The target is a bacterial protein containing a DUF4258 domain, and the sequence used here may be just one domain of it. The binder is a nanobody.

Target sequence: MISTKEVREAIEYGKIIKDYPDDKYGPSCLIYGKTTHGRPIHIHCSYPTRPLIKIITVYEPDPALWINFEIRR

Starting nanobody: QVQLVESGGGLVQAGDSLRLSCAASGRHPIILGMGWFRQAPGKERERVASIDSLEGSIDYADSVKGRFTISRDNAKRTLYLQMNTLKPEDTAVYYCAAKRRGRWDYWGQGTQVTVSS

Here is the predicted structure of the unmutated complex.
Amino acid sequence: MISTKEVREAIEYGKIIKDYPDDKYGPSCLIYGKTTHGRPIHIHCSYPTRPLIKIITVYEPDPALWINFEIRR
Amino acid sequence: QVQLVESGGGLVQAGDSLRLSCAASGRHPIILGMGWFRQAPGKERERVASIDSLEGSIDYADSVKGRFTISRDNAKRTLYLQMNTLKPEDTAVYYCAAKRRGRWDYWGQGTQVTVSS
Repeated sequence: MISTKEVREAIEYGKIIKDYPDDKYGPSCLIYGKTTHGRPIHIHCSYPTRPLIKIITVYEPDPALWINFEIRR
Repeated sequence: QVQLVESGGGLVQAGDSLRLSCAASGRHPIILGMGWFRQAPGKERERVASIDSLEGSIDYADSVKGRFTISRDNAKRTLYLQMNTLKPEDTAVYYCAAKRRGRWDYWGQGTQVTVSS
């Protein structure tokens, strides 16, 4: 379970690693960040058109699928 | 790195309105908190208004409630401050700011607002 506090930390300390301008949910992006305790988080959310961020999905990236949590294998 | 540039300041009379704009540029992560601050000569910088786009909250200093409105246009990467019913006490340099890691780390150069009686 990933908390709102963890999502905020991951966004604030993180970076956009993929853009999805033609996503089925409207323009969106994937953010990679870490919590203050070092937990790696991916956030798929609306970007940049919505005034309020809409979270599409949040998950802890599987290191078997991601190089340095940023590049899909 | 985020760059912030304010515009829209000027000299107006008490009771007038002004709209400040803050253009954000540069490559950056998603910025969740933005706001307007002001500083009169010889005084400490004070928060005027702020907006959070994760939770949607807006906060105003008591001295501007009901007169000033903060808003943003994410497509244009622009933050606005609508200032109505201006008073001489609103005279200050107004700064646009953005949060990084819970701190107001990104600042514009400021735009002067002068309200004459």

The site spans a helix from Thr4 to Glu12, the turn and strand that follow, the strand residue Ile31, and a loop from Pro48 to Ile55. Both chains are numbered sequentially, without antibody numbering. Every structure and binding effect described here is predicted by computer, not measured. Each mutant is made from, and compared with, the best design so far, called the reference.

The starting nanobody is the initial reference, and P29F/S53D alters its CDR1 and CDR2. Pro29 has no steady contact, while Ser53 makes a backbone-to-backbone hydrogen bond with target Ile53. The mutant ranks far worse and cannot be placed reliably on the target. Aspartate may put a charge against a nonpolar patch, although losing the rigid proline could also matter.

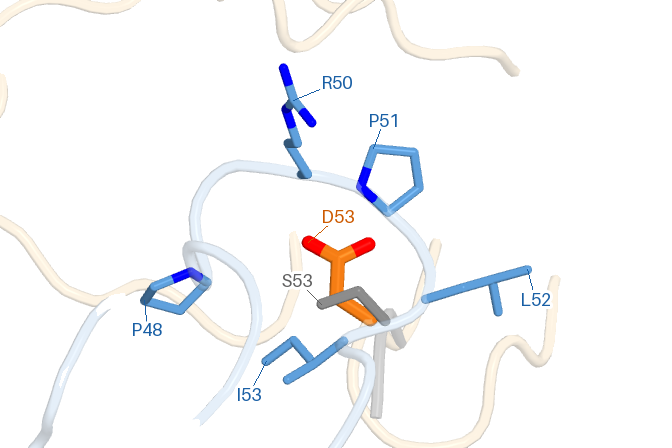
S53D is shown beside target Pro51, Leu52 and Ile53, with the old side chain gray, the new one orange and target residues blue. Dashes in these pictures mark polar contacts in a single prediction; a bond that most other predictions lack is treated as absent in the text.

R27N/S53D/G56V pairs the same aspartate with different partners. Besides the Ser53 bond, the old residues offer only glancing contacts, Arg27 with target Ile16 and Gly56 with target Leu52. This combination underperforms badly in silico, with no dependable pose. Suspicion falls on the shared Asp53, but it is never tested alone, and valine may also restrict a turn that glycine allows.

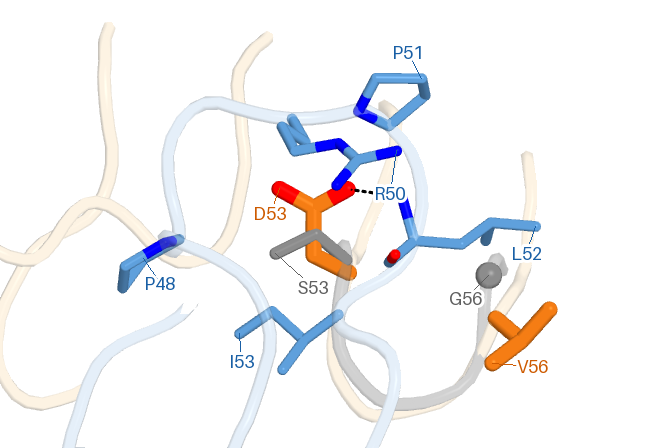
S53D and G56V are shown with the target loop around Pro51, Leu52 and Ile53.

S57T adds a methyl group to a CDR2 serine that has no lasting contact with the target. The mutant ranks about level with the reference, which stays in place. Threonine makes no steady contact either, so the extra bulk probably goes unnoticed.

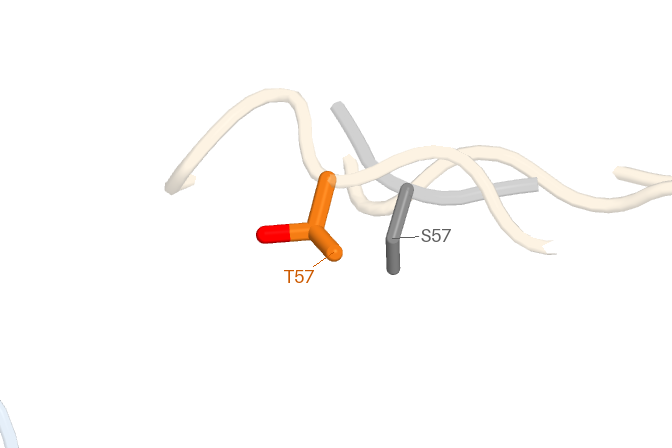
S57T is shown with no target residue close enough to draw.

L32S/D52G/R101Y reaches into all three CDRs. Leu32 rests against target Arg8, Ile11, Glu12 and Ile53, Asp52 forms a salt bridge with target Arg8, and Arg101 lies against target Tyr13. The result ranks far worse, and its position on the target is uncertain. Giving up a hydrophobic side chain and a charge pair together is plausibly costly, though the replacements cannot be judged separately.

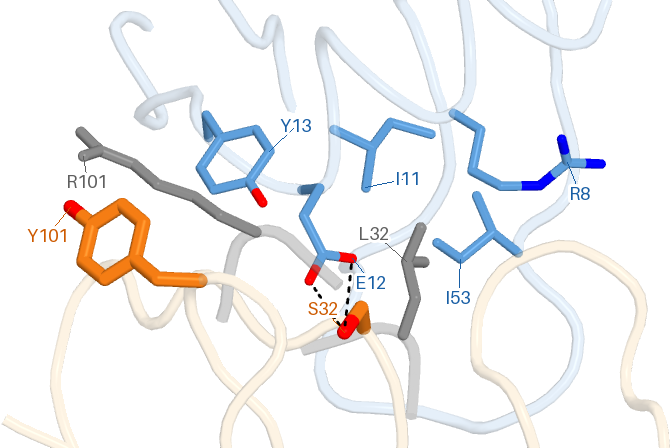
L32S and R101Y are shown with target Arg8, Ile11, Glu12, Tyr13 and Ile53.

In H28L/S53T, the outgoing histidine just grazes target Ile16 and Tyr47, and the serine has its backbone bond to target Ile53. The mutant ranks worse and lacks a trustworthy pose. Threonine keeps the hydroxyl but branches close to the backbone, which may crowd this spot. Leu28 could equally be responsible.

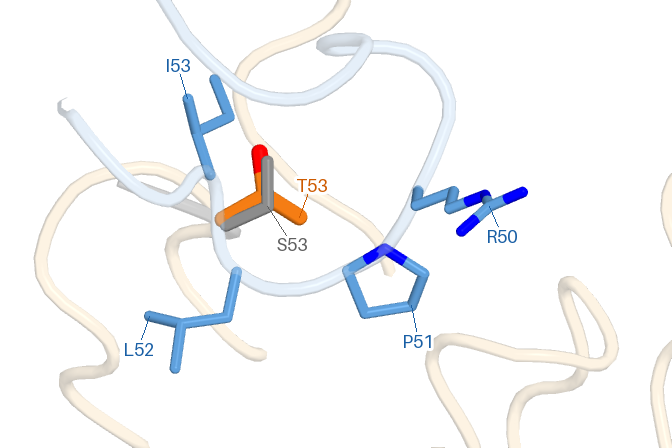
S53T is shown next to target Arg50, Pro51, Leu52 and Ile53.

S53G/R101G/G102Q removes the serine side chain and moves a glycine one place along CDR3. Beforehand, Ser53 bonds to target Ile53, Arg101 leans on target Tyr13, and Gly102 only brushes target Glu12. This mutant outperforms the reference in silico and takes its place, carrying all three replacements forward.

Gly101 and Gln102 now both make backbone hydrogen bonds to target Glu12, and Gln102 also lies against target Arg8 and Glu9. Gly53 only skims target Leu52 and Ile53, while the backbone pairing with Ile53 now comes from binder Ile31. Binder Leu54 gains contact with target Thr4, and binder Arg77 with target Pro51, although binder Ile30 loses target Ile11. A likely reading is that the rearranged CDR3 fits more closely against the end of the helix.

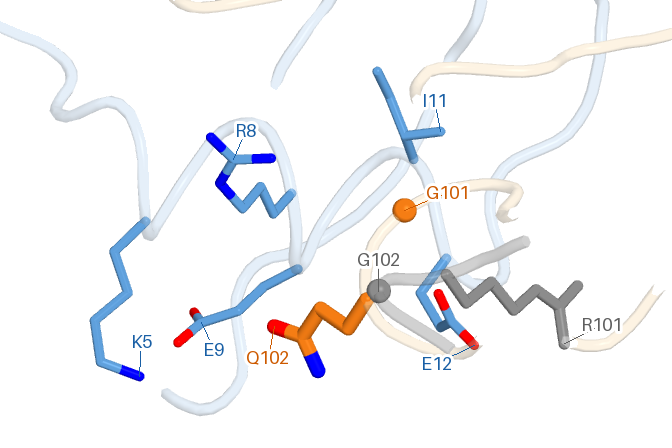
R101G and G102Q are shown against target Arg8, Glu9, Ile11 and Glu12.

I51M/L54R changes two hydrophobic CDR2 residues. Ile51 touches target Leu52, and Leu54 covers target Thr4, Val7 and Arg8. The pair ranks far worse, leaving no convincing complex. Arginine would bring positive charge beside target Arg8 and suit Val7 poorly, while the flexible methionine may also fit less well than isoleucine.

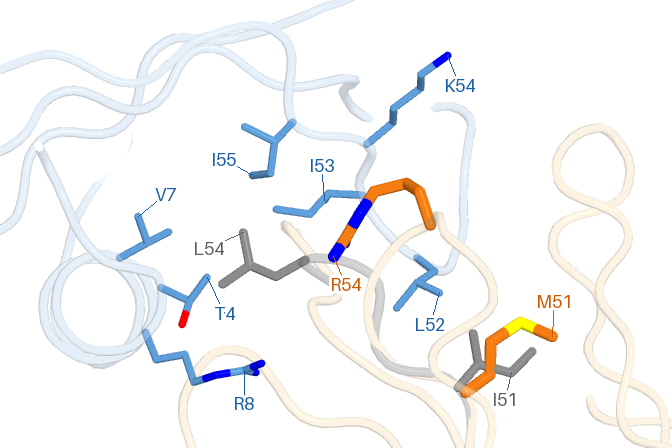
I51M and L54R are shown with target Thr4, Val7, Arg8 and Leu52.

G53S restores the original serine where glycine makes only faint contact with target Leu52 and Ile53. It ranks better and becomes the reference. Ser53 hydrogen-bonds to the backbone of target Ile53, binder Ile30 picks up target Tyr47, and binder Gly101 adds a backbone bond to target Arg8. A small polar residue seems to suit this position. Because this replacement stands alone, it also suggests that the earlier gain came from CDR3, despite the loss of the serine.

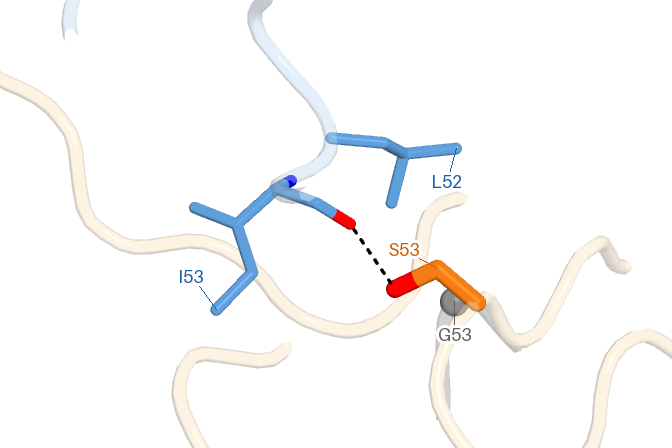
G53S is shown beside target Leu52 and Ile53.

I31V/E55Y shortens binder Ile31, whose backbone pairs with target Ile53, and replaces Glu55, which forms a salt bridge with target Arg8. The mutant falls far below the reference in the ranking, with no reliable pose. Valine can in principle make the same backbone bond, whereas tyrosine cannot supply the negative charge. That makes the lost salt bridge the likelier cause, though it is not isolated.

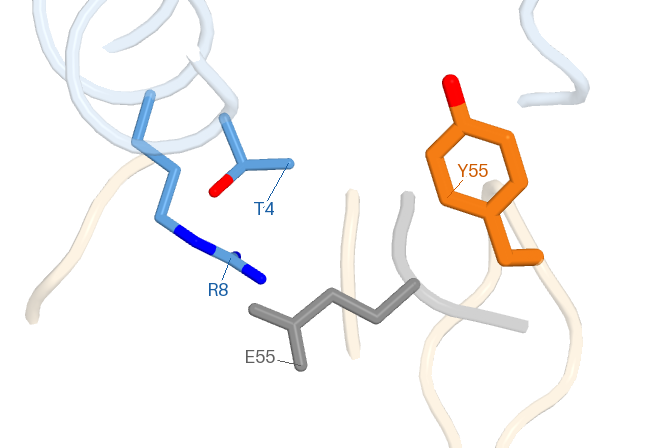
E55Y is shown near target Thr4 and Arg8.

G101R returns the starting arginine to a position where glycine makes backbone bonds to target Arg8 and Glu12. On its own, it ranks far worse, and the binder no longer settles convincingly on the target. With Gln102 next door, glycine is clearly preferred, probably because having no side chain lets the loop bend and approach the helix.

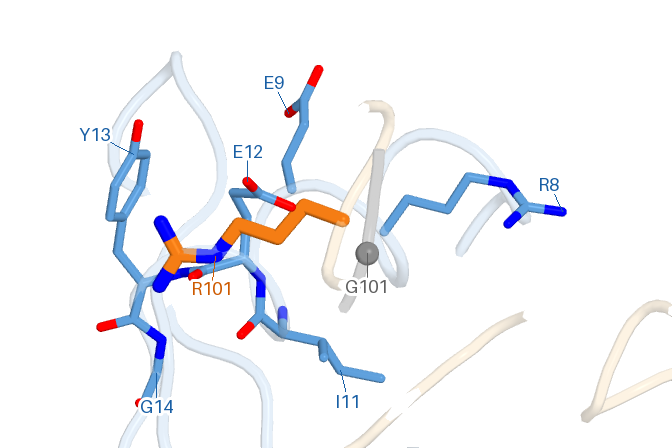
G101R is shown with the target stretch from Arg8 to Gly14.

H28N/G101R/Q102R tries that arginine in different company. In the reference, His28 rests on target Tyr47 and Gly101 bonds to target Arg8 and Glu12, while Gln102 touches target Arg8 and Glu9 and bonds to Glu12. The mutant underperforms in silico by a wide margin.

Here the binder takes up a shifted pose. Asn28 meets target Thr49, Arg101 lies on target Glu12 and Tyr13 and bonds to the Glu12 backbone, and Arg102 forms a salt bridge with Glu12. Binder Ile30 gains target Lys15 but loses Tyr47 and Ile53, and binder Ile31 loses its backbone pairing with target Ile53. The new contacts, attractive as they look, apparently do not repay the disturbance to CDR1.

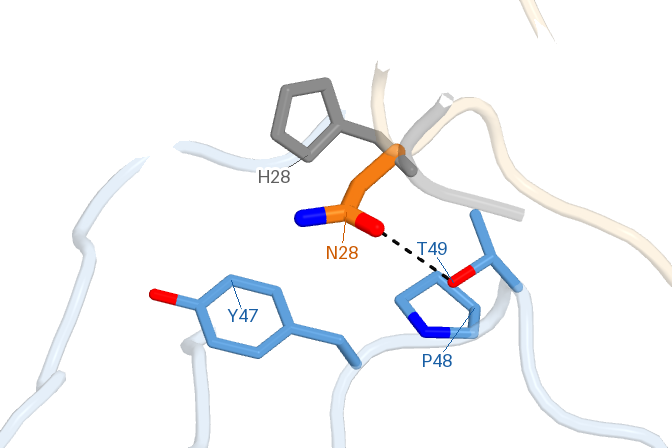
H28N is shown beside target Tyr47, Pro48 and Thr49.

R100S shortens a CDR3 arginine that lies against target Glu12 and hydrogen-bonds to the backbone of target Ile11, Glu12 and Gly14. This single replacement ranks far worse and yields no credible pose. The end of a helix exposes carbonyl oxygens that a long, positively charged hydrogen-bond donor can cap, and serine is presumably too short to do so.

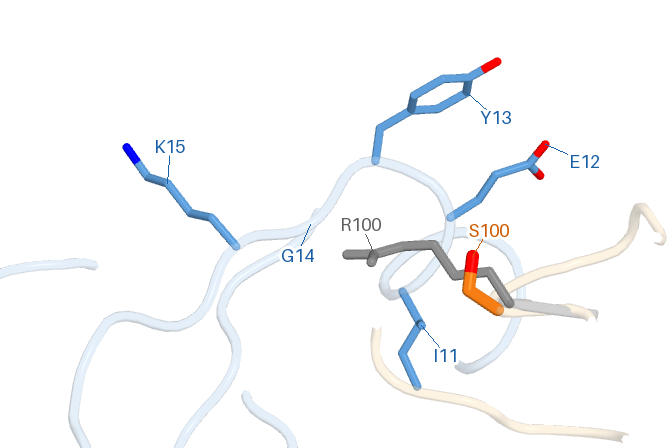
R100S is shown with target Ile11, Glu12, Tyr13, Gly14 and Lys15.

H28M/Q102N replaces the histidine resting on target Tyr47 and trims the glutamine that touches target Arg8 and Glu9 and bonds to Glu12. The mutant ranks better, so both replacements enter the reference. Met28 lies along target Pro48, Arg50 and Pro51, while Asn102 keeps the Arg8 contact and the backbone bond to Glu12. A flexible, nonpolar methionine may fit well against the proline rings, but the gain belongs to the pair.

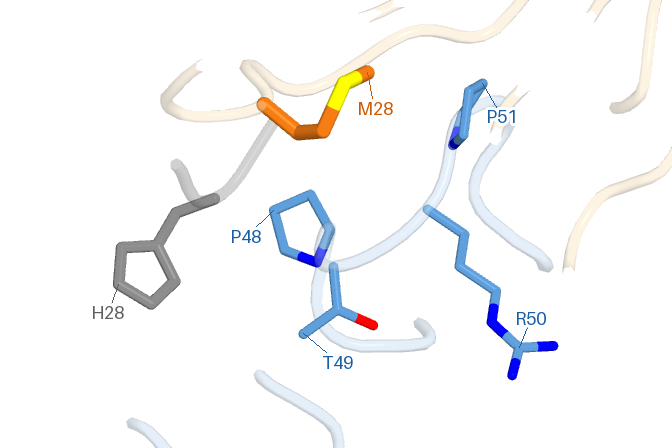
H28M is shown with target Pro48, Thr49, Arg50 and Pro51.

M28Y/G101Y puts aromatic rings in place of Met28, which touches target Pro48, Arg50 and Pro51, and Gly101, which bonds to target Arg8 and Glu12. It underperforms heavily in silico, and its placement is unreliable. Tyr101 may obstruct the approach to the helix, as arginine seems to, so the effect of Tyr28 remains unknown.

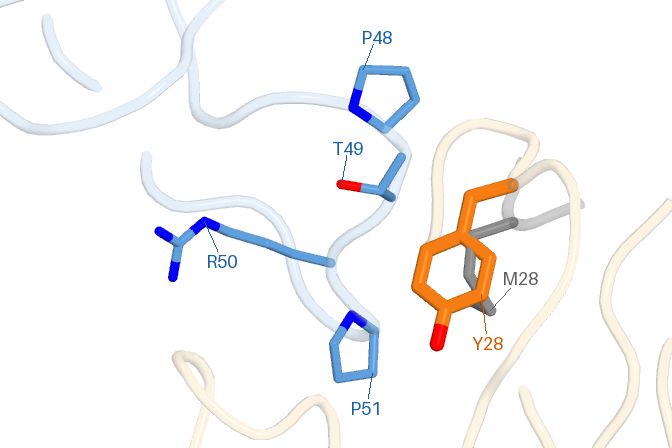
M28Y is shown next to the target loop from Pro48 to Pro51.

P29T/L32H/G101Y combines that Tyr101 with two CDR1 replacements. Pro29 grazes target Pro48, Leu32 sits against target Ile11 and Ile53, and Gly101 has its backbone bonds to the helix. The ranking is far worse, with no well-defined complex. Bulk at position 101 could again be responsible, and a polar histidine is probably a poor partner for the isoleucines.

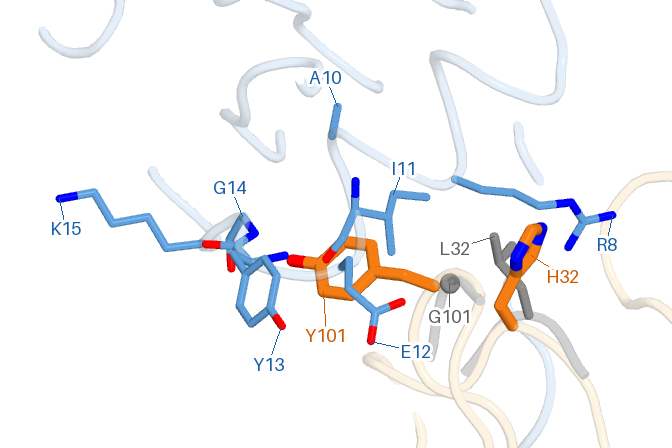
L32H and G101Y are shown with target Arg8, Ile11, Glu12 and Tyr13.

P29S/L54K/R100L alters the proline near target Pro48, the leucine covering target Thr4, Val7 and Arg8, and the arginine bonded to the backbone of target Ile11, Glu12 and Gly14. This mutant ranks far below the reference and finds no dependable pose. Leucine's side chain cannot donate hydrogen bonds, which fits the result for R100S, and Lys54 would place positive charge near target Arg8. The share due to each replacement is unresolved.

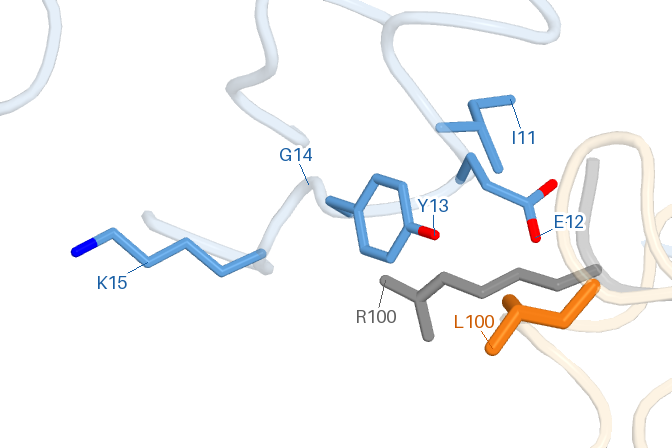
R100L is shown with the target stretch from Ile11 to Lys15.

The best design overall is H28M/R101G/G102N relative to the starting nanobody. It ranks far better than the start, and its predicted interface is moderately confident.

Final nanobody: QVQLVESGGGLVQAGDSLRLSCAASGRMPIILGMGWFRQAPGKERERVASIDSLEGSIDYADSVKGRFTISRDNAKRTLYLQMNTLKPEDTAVYYCAAKRGNRWDYWGQGTQVTVSS

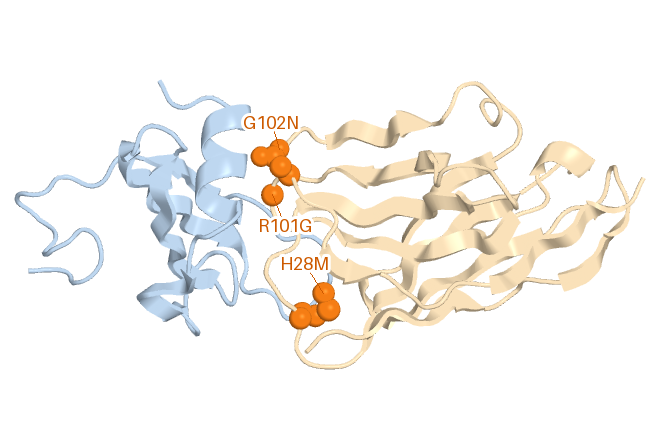
The final complex is shown with the target pale blue, the binder pale orange and the side chains that differ from the start as orange spheres.

The predictions favor a binder that grips both the target's helix and its loop around Ile53. Single replacements give the firmest support to three binder residues: Arg100, reaching the backbone at the end of the helix; Gly101, lying close to target Arg8 and Glu12; and Ser53, bonding to the backbone of target Ile53.

The remaining preferences rest on combined replacements and modelled contacts. Target Arg8 appears to want acidic partners at binder positions 52 and 55. The nonpolar surfaces take hydrophobic side chains, with binder Met28 on target Pro48 and Pro51, binder Ile30 and Leu32 around target Ile53, and binder Leu54 on target Val7. Binder Ile31 supplies a backbone pairing, and a neutral amide suits position 102.

The predictions argue against shortening Arg100 or putting a bulky residue at position 101. More tentatively, they disfavor aspartate or threonine at 53, positive charge at 54, polar residues at 32, and removing either acid that pairs with target Arg8.